The binder covers a patch of the minor tail protein made of several β-strands and an adjoining loop. The loop presents a phenylalanine and a proline, while the strands offer a mostly nonpolar surface with charged residues along one edge.

Target sequence: MADHVEFFDTLYQQWAMTTWAKDSYWMPEEDTSFPGSFNLIAVNPNTDERKPLAAFMDEADAEFVAGLHGAIPDLIRHLGEATDRADRLDEARDAAEGKYADVLLENAALREEIRSLEGELDK

Starting binder, a helical miniprotein of 91 residues: SRREARREYLARIERRAREFGLTDYGTPEGLQRIADRYAENPTDEDIDVLLQVFTLAYYRAKDAGDVETMAAANLFFLEFRAEAEERRARR

Here is the predicted structure of the unmutated complex.
Amino acid sequence: MADHVEFFDTLYQQWAMTTWAKDSYWMPEEDTSFPGSFNLIAVNPNTDERKPLAAFMDEADAEFVAGLHGAIPDLIRHLGEATDRADRLDEARDAAEGKYADVLLENAALREEIRSLEGELDK
Amino acid sequence: SRREARREYLARIERRAREFGLTDYGTPEGLQRIADRYAENPTDEDIDVLLQVFTLAYYRAKDAGDVETMAAANLFFLEFRAEAEERRARR
């Protein structure tokens, strides 16, 4: 569980360091000079500034990288939520097991007391 | 065909590169010299030609398996493409 938190944090930090991560989207763009070759561009939608990131990519590669980059924050959030839910369920199970163990101990103690009391009545 | 279209594009680029005196694009050192020549105040046309020359260099190096020249062409392409984008934003 602690390993997942460190991994998610590391991945988010790496994403946050990418070009204009919080202020842009990355998009593929076919090169006007060489059809079939794709560029990867960071675009700031508020200023219309554009920064080329990579060139000479296949269409599928450019599309995948751009899409994955945009999905990282949501993906990490979903993974964190799932991990948190799993932890809560583990804690609830542990608590239930502890209560069951307590009931078993109390049951055993009560049976011993009954046995003792029954022995006194036969005197 | 796509192969024929590619050859025609590359041939056109090669002719344009020759017209601009840019023929030393087969090595990383040559590409560096080309980039240095245009480091200060290139015209919009200069940038267009350079992007084409770096594209030509990239694909020629790829066909030859020359990874070092591919990397240099890629690097310089991105540098001048960034300048082109900056100019577009200022217009």

Binder helix 1 lies against Phe34 and Pro35 in the target loop, helix 3 spans target Phe34 and Phe56, and helix 4 follows the strands from Phe56 past Pro52 to Arg50 and Glu29. All structures here are predicted and every effect comes from comparing those predictions, so nothing is measured. Each trial modifies the parent sequence, meaning the best design up to that point.

## Trial 1: Position 81

Changing binder Arg81 to Trp raises predicted affinity. The arginine, on helix 4, forms a salt bridge with target Glu29 but also sits near the positive charge of target Arg50. Tryptophan keeps the contact with target Pro52 and spreads onto Asn39 and Ile41, although binder Leu78 leaves target Leu53. More nonpolar contact and less repulsion probably outweigh the lost salt bridge. Trp81 enters the parent sequence.

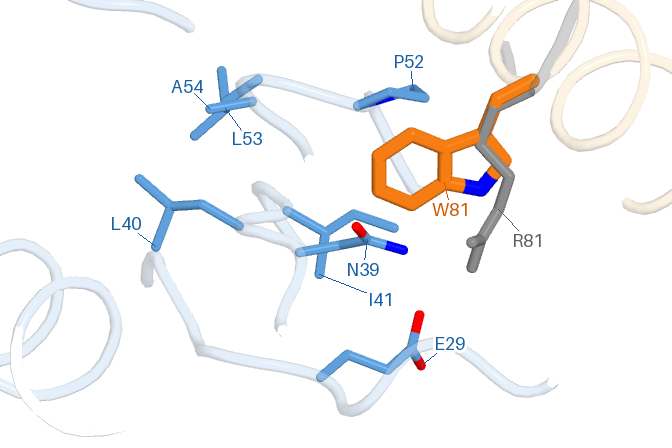
Arg81 to Trp near target Glu29, Asn39, Ile41 and Pro52, with the old side chain gray, the new one orange and target residues blue. In every panel, a dashed line is a polar contact in that particular model; the text counts only contacts that most of the models share.

## Trial 2: Position 2

On binder helix 1, Arg2 to Leu is predicted to be neutral. Arginine only grazes target Gly36, whereas leucine rests on Pro35. That nonpolar pairing may be too peripheral to matter alone, and the parent sequence stays as it is.

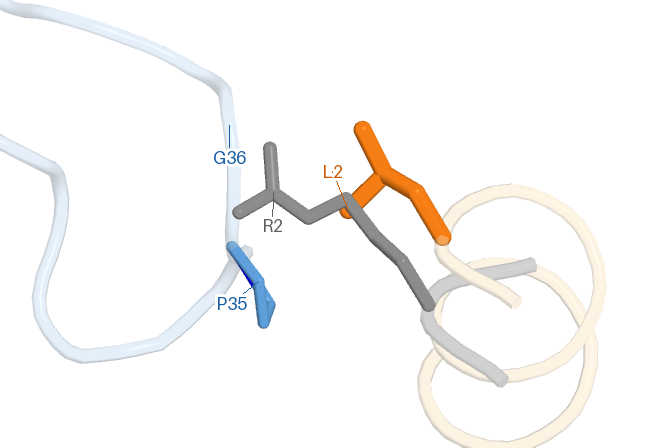
Arg2 to Leu beside target Pro35 and Gly36.

## Trial 3: Position 77

Binder Phe77 to Tyr leaves computed binding about the same. Either ring lies against target Ala55 and Phe56, and the hydroxyl adds hydrogen bonds to target Asp31 and Asn39. These may only repay the cost of taking the polar groups out of water. Phe77 is retained.

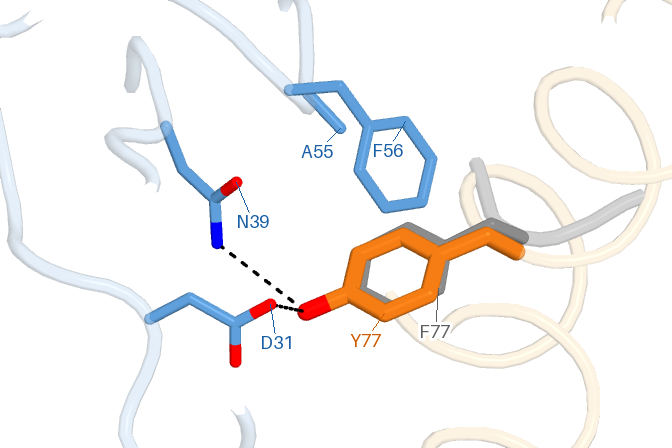
Phe77 to Tyr with target Asp31, Asn39, Ala55 and Phe56.

## Trial 4: Positions 58, 85 and 88

Together, binder Tyr58 to Phe, Glu85 to Gln and Arg88 to Ser are strongly disfavored by the calculation. In the parent sequence, Tyr58 touches target Phe56, Glu85 lies on target Pro52 and pairs with Arg50, and Arg88 sits near that same arginine. The variant cannot be placed reliably on the target, so its contacts are unknown. Losing the Glu85 salt bridge is a plausible cause, but the three changes cannot be separated, and none is kept.

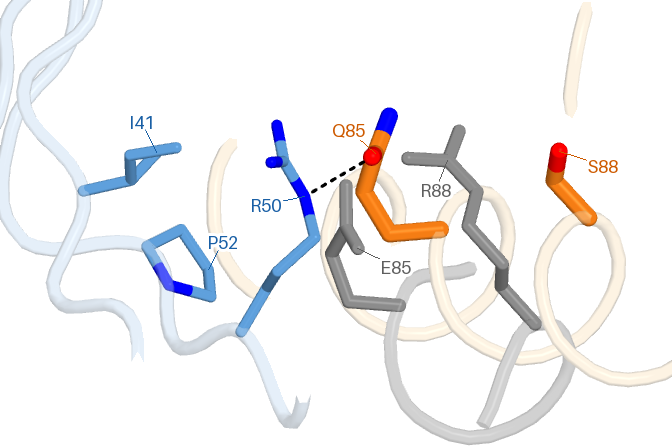
Glu85 to Gln and Arg88 to Ser with target Ile41, Arg50 and Pro52.

## Trial 5: Position 81

Binder Trp81 to Leu comes out level in the prediction. Leucine gives up target Asn39 and Ile41 but holds Pro52, and binder Leu78 picks up target Ala55. A smaller hydrophobic side chain apparently serves as well as the broad indole. With no clear gain, Trp81 stays.

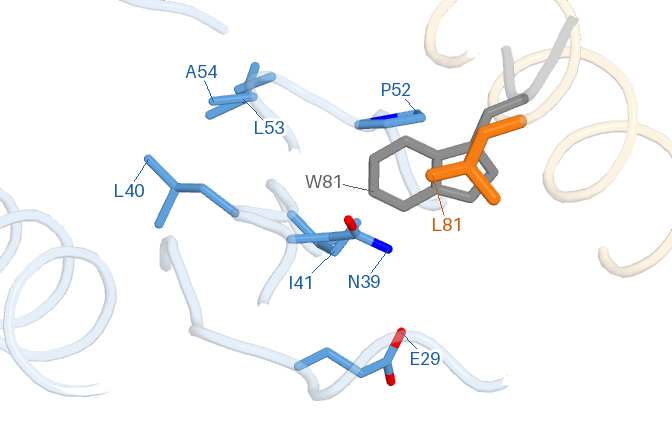
Trp81 to Leu near target Asn39, Ile41 and Pro52.

## Trial 6: Position 59

With binder Tyr59 changed to Asn, predicted affinity falls. The tyrosine reaches from helix 3 to both target Phe34 and Phe56 and hydrogen-bonds to Ser37. Asparagine keeps only Phe34, presumably because it is too short to link the loop and the strand. The parent sequence keeps Tyr59.

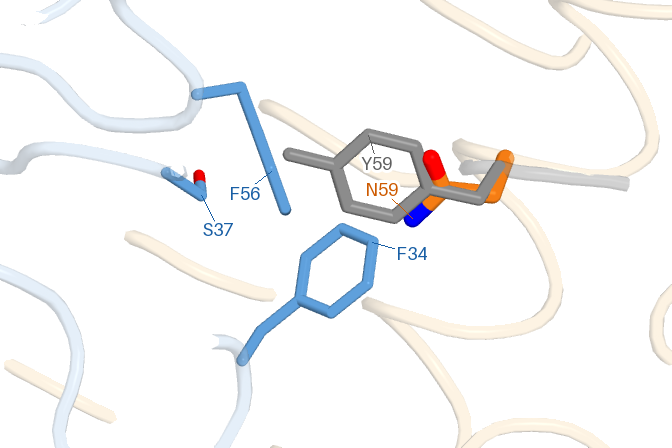
Tyr59 to Asn with target Phe34, Ser37 and Phe56.

## Trial 7: Position 81

Binder Trp81 to Asn is predicted to be highly deleterious. Asparagine loses target Asn39 and Ile41 and retains Pro52, while binder Leu78 regains target Leu53. Leucine sheds the same contacts without penalty, so the likelier problem is polarity: an amide against the proline ring gives up water without finding a hydrogen-bond partner on the target. The change is dropped.

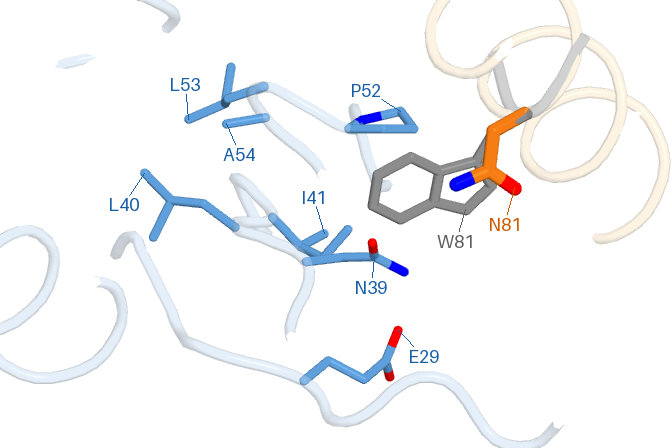
Trp81 to Asn near target Asn39, Ile41, Pro52 and Leu53.

## Trial 8: Positions 2, 10 and 81

The combination of binder Arg2 to Leu, Leu10 to Gly and Trp81 to Leu comes out ahead in the prediction. Leu2 meets target Pro35 and Leu81 sits on Pro52, while Gly10 all but loses the contact that Leu10 makes with target Phe34. Elsewhere, binder Gln52, Tyr59 and Phe77 gain packing against target Ser33, Ser37 and Asn39, respectively.

Both new leucines are neutral when tried singly, which suggests that removing bulk at position 10 lets the binder settle against the loop. Gly10 is never tested alone, however, and the benefit may need the combination. All three changes join the parent sequence.

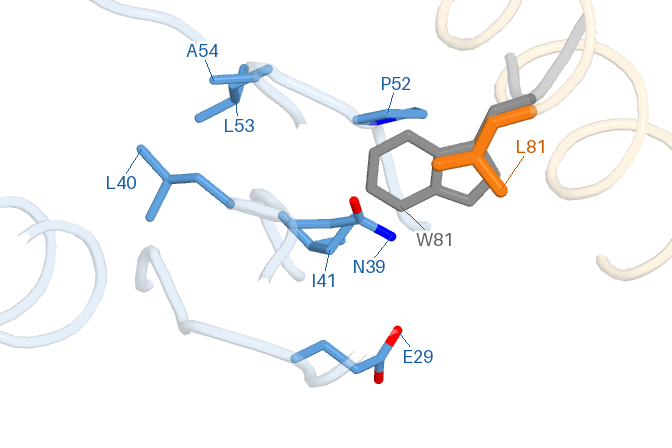
Trp81 to Leu shown with target Asn39, Ile41 and Pro52.

## Trial 9: Position 6

When binder Arg6 is changed to Tyr, computed binding goes down. Arginine lies along target Phe34 and hydrogen-bonds to the backbone of Pro35 and Gly36, but tyrosine preserves only the Phe34 contact. Binder Leu2 also loses target Pro35, and binder Tyr9 and Gln52 lose Ser33. The backbone bonds seem to hold helix 1 against the loop, and Arg6 remains.

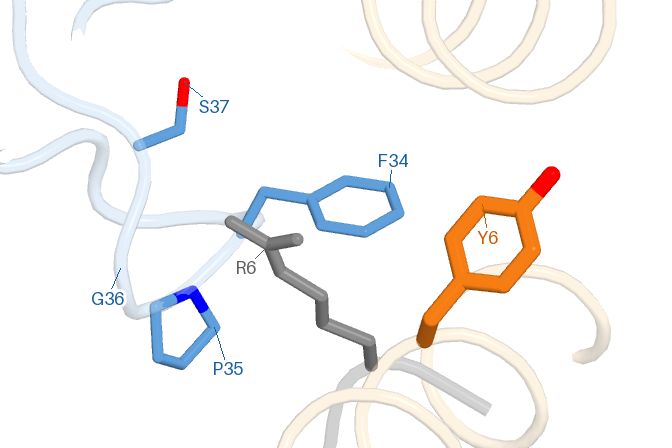
Arg6 to Tyr beside target Phe34, Pro35, Gly36 and Ser37.

## Trial 10: Position 55

Changing binder Thr55 to Lys makes predicted affinity fall sharply. Threonine, on helix 3, fits against target Phe34 and Phe56. Lysine touches both and adds a salt bridge to target Asp31, but binder Arg6 loses its bond to the Pro35 backbone, and binder Gln52 and Phe77 come off target Ser33 and Asn39. A long, charged side chain probably crowds this aromatic site and disturbs its neighbors. Thr55 is kept.

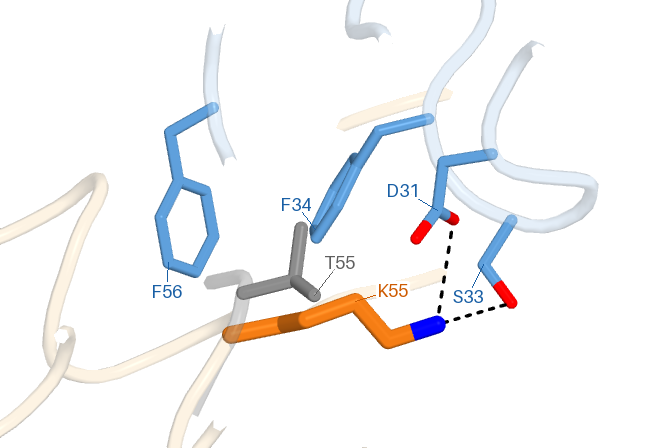
Thr55 to Lys with target Asp31, Ser33, Phe34 and Phe56.

## Trial 11: Position 78

Binder Leu78 to Ile has no clear effect on computed binding. Both isomers cover target Ala54 and Ala55, although binder Tyr9 loses its contact with target Phe34. These small nonpolar residues appear to accept either branching pattern, and Leu78 stays.

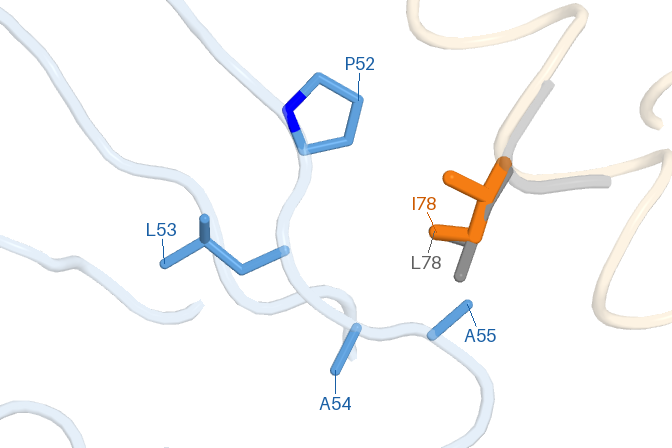
Leu78 to Ile over target Pro52, Leu53, Ala54 and Ala55.

## Trial 12: Position 9

On helix 1, binder Tyr9 to Ala is favored by the calculation. Tyrosine touches target Ser33, Phe34 and Pro35, whereas alanine reaches only Phe34. At the far end of the interface, binder Arg88 gains a hydrogen bond to the backbone of target Asp48. The local contacts do not explain the gain, though a smaller residue may let the whole binder sit differently. Ala9 is carried forward.

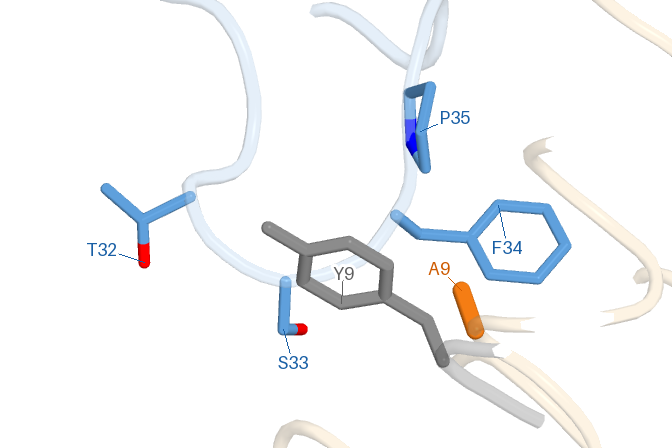
Tyr9 to Ala beside target Ser33, Phe34 and Pro35.

## Trial 13: Positions 54, 55 and 58

Binder Phe54 to Glu, Thr55 to Tyr and Tyr58 to Phe, all on helix 3, together come out far behind in the prediction. Position 54 only brushes target Phe56 before and after, and position 58 stays against that ring. Tyr55 keeps target Phe34 but trades Phe56 for Ser37. Excess bulk at 55 would fit the lysine result, but the new charge at 54 could also contribute, as could Phe58, which is shared with trial 4. The parent sequence is unchanged.

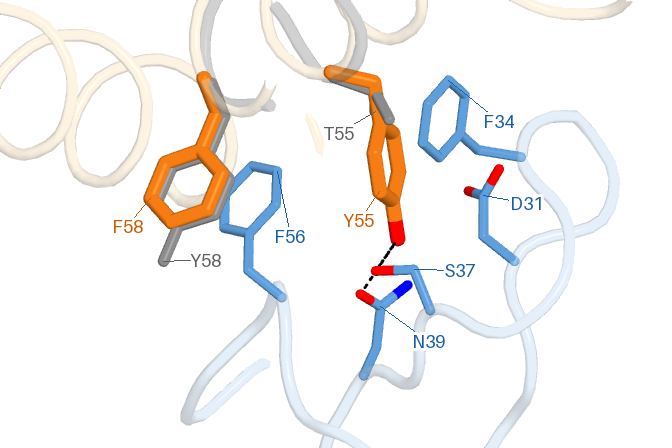
Thr55 to Tyr and Tyr58 to Phe with target Phe34, Ser37 and Phe56.

## Trial 14: Positions 13, 81 and 88

With binder Ile13 to Tyr, Leu81 to Tyr and Arg88 to Leu, computed binding goes down steeply. Where Ile13 scarcely reaches the loop, Tyr13 hydrogen-bonds to target Ser33 and lies on Phe34. Tyr81 keeps target Pro52, adds Asn39 and Ile41, and hydrogen-bonds to Glu29. Leu88, however, makes no lasting contact, forfeiting the arginine's salt bridge and backbone hydrogen bond with target Asp48. Binder Gln52 and Phe77 also lose target Ser33 and Asn39. The losses may outweigh the new contacts, but no single change can be blamed, and all are discarded.

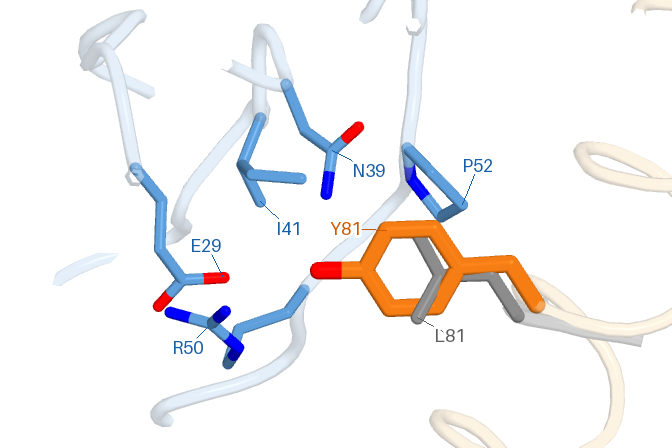
Leu81 to Tyr with target Glu29, Asn39, Ile41 and Pro52.

## Trial 15: Position 74

Binder Asn74 to His is neutral in the prediction. Histidine keeps the contact with target Phe56, and also touches Ala55 and hydrogen-bonds to its backbone. Binder Leu78 meanwhile shifts from target Ala55 to Pro52 and Leu53, so this looks like an even exchange along helix 4. Asn74 is retained.

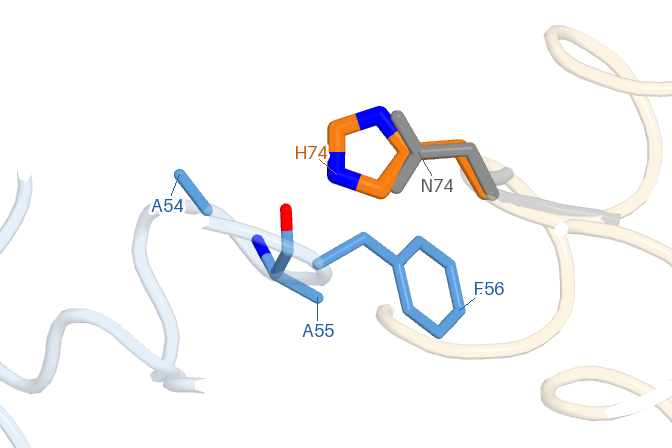
Asn74 to His beside target Ala54, Ala55 and Phe56.

## Trial 16: Position 77

Changing binder Phe77 to Gln leaves predicted affinity essentially unchanged. Glutamine still covers target Ala55 and Phe56 but not Asn39. Binder Thr55 gains a hydrogen bond to target Asp31, while binder Leu78 and Ala82 lose target Ala55 and Pro52, respectively. An aromatic ring seems dispensable here, although the parent sequence keeps Phe77.

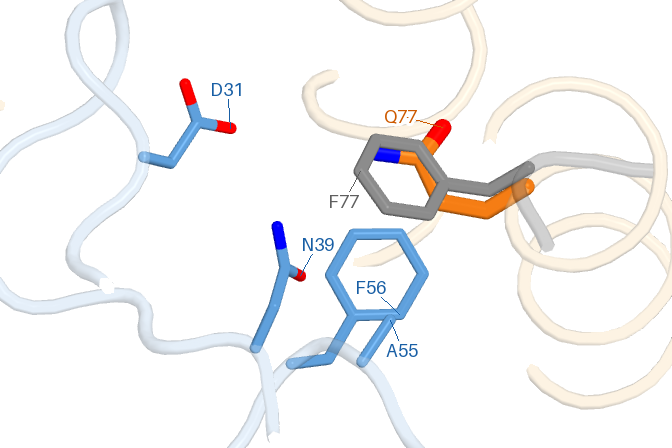
Phe77 to Gln with target Asp31, Asn39, Ala55 and Phe56.

## The best design and what the target favors

The best design comes from trial 12 and is far ahead of the start in the prediction. It carries Arg2 to Leu, Tyr9 to Ala, Leu10 to Gly and Arg81 to Leu, and its interface is modelled with confidence.

Final sequence: SLREARREAGARIERRAREFGLTDYGTPEGLQRIADRYAENPTDEDIDVLLQVFTLAYYRAKDAGDVETMAAANLFFLEFLAEAEERRARR

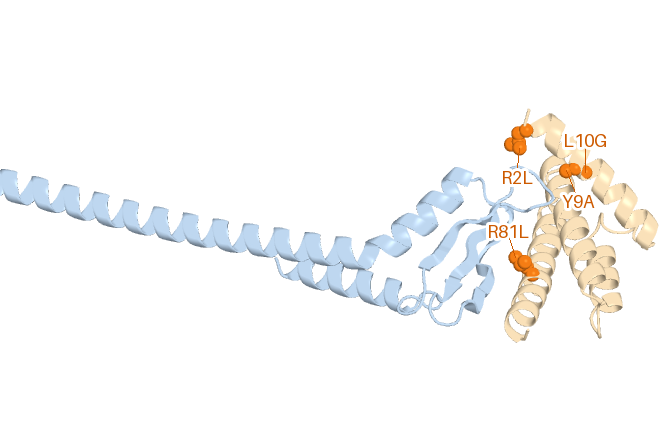
The final complex, with the target pale blue, the binder pale orange and side chains that differ from the start as orange spheres.

The predictions favor a binder centered on target Phe34 and Phe56, with a compact threonine at binder position 55 and a tyrosine at 59 that spans both rings and bonds to target Ser37. On helix 1 they favor Arg6 for its hold on the loop backbone and a small residue at 9, and possibly at 10. At binder position 81 they favor a hydrophobic side chain on target Pro52, with leucine and tryptophan about equal. Binder positions 74, 77 and 78 tolerate the substitutions tried.

Binder Tyr58 is prudent to keep, as are Glu85 and Arg88 opposite target Arg50 and Asp48, though that evidence comes only from combined changes. The calculation disfavors lysine, and perhaps bulk generally, at binder position 55, asparagine at 59, tyrosine at 6, and arginine or asparagine at 81. On this surface, an added hydrogen bond or salt bridge does not by itself mean higher predicted affinity.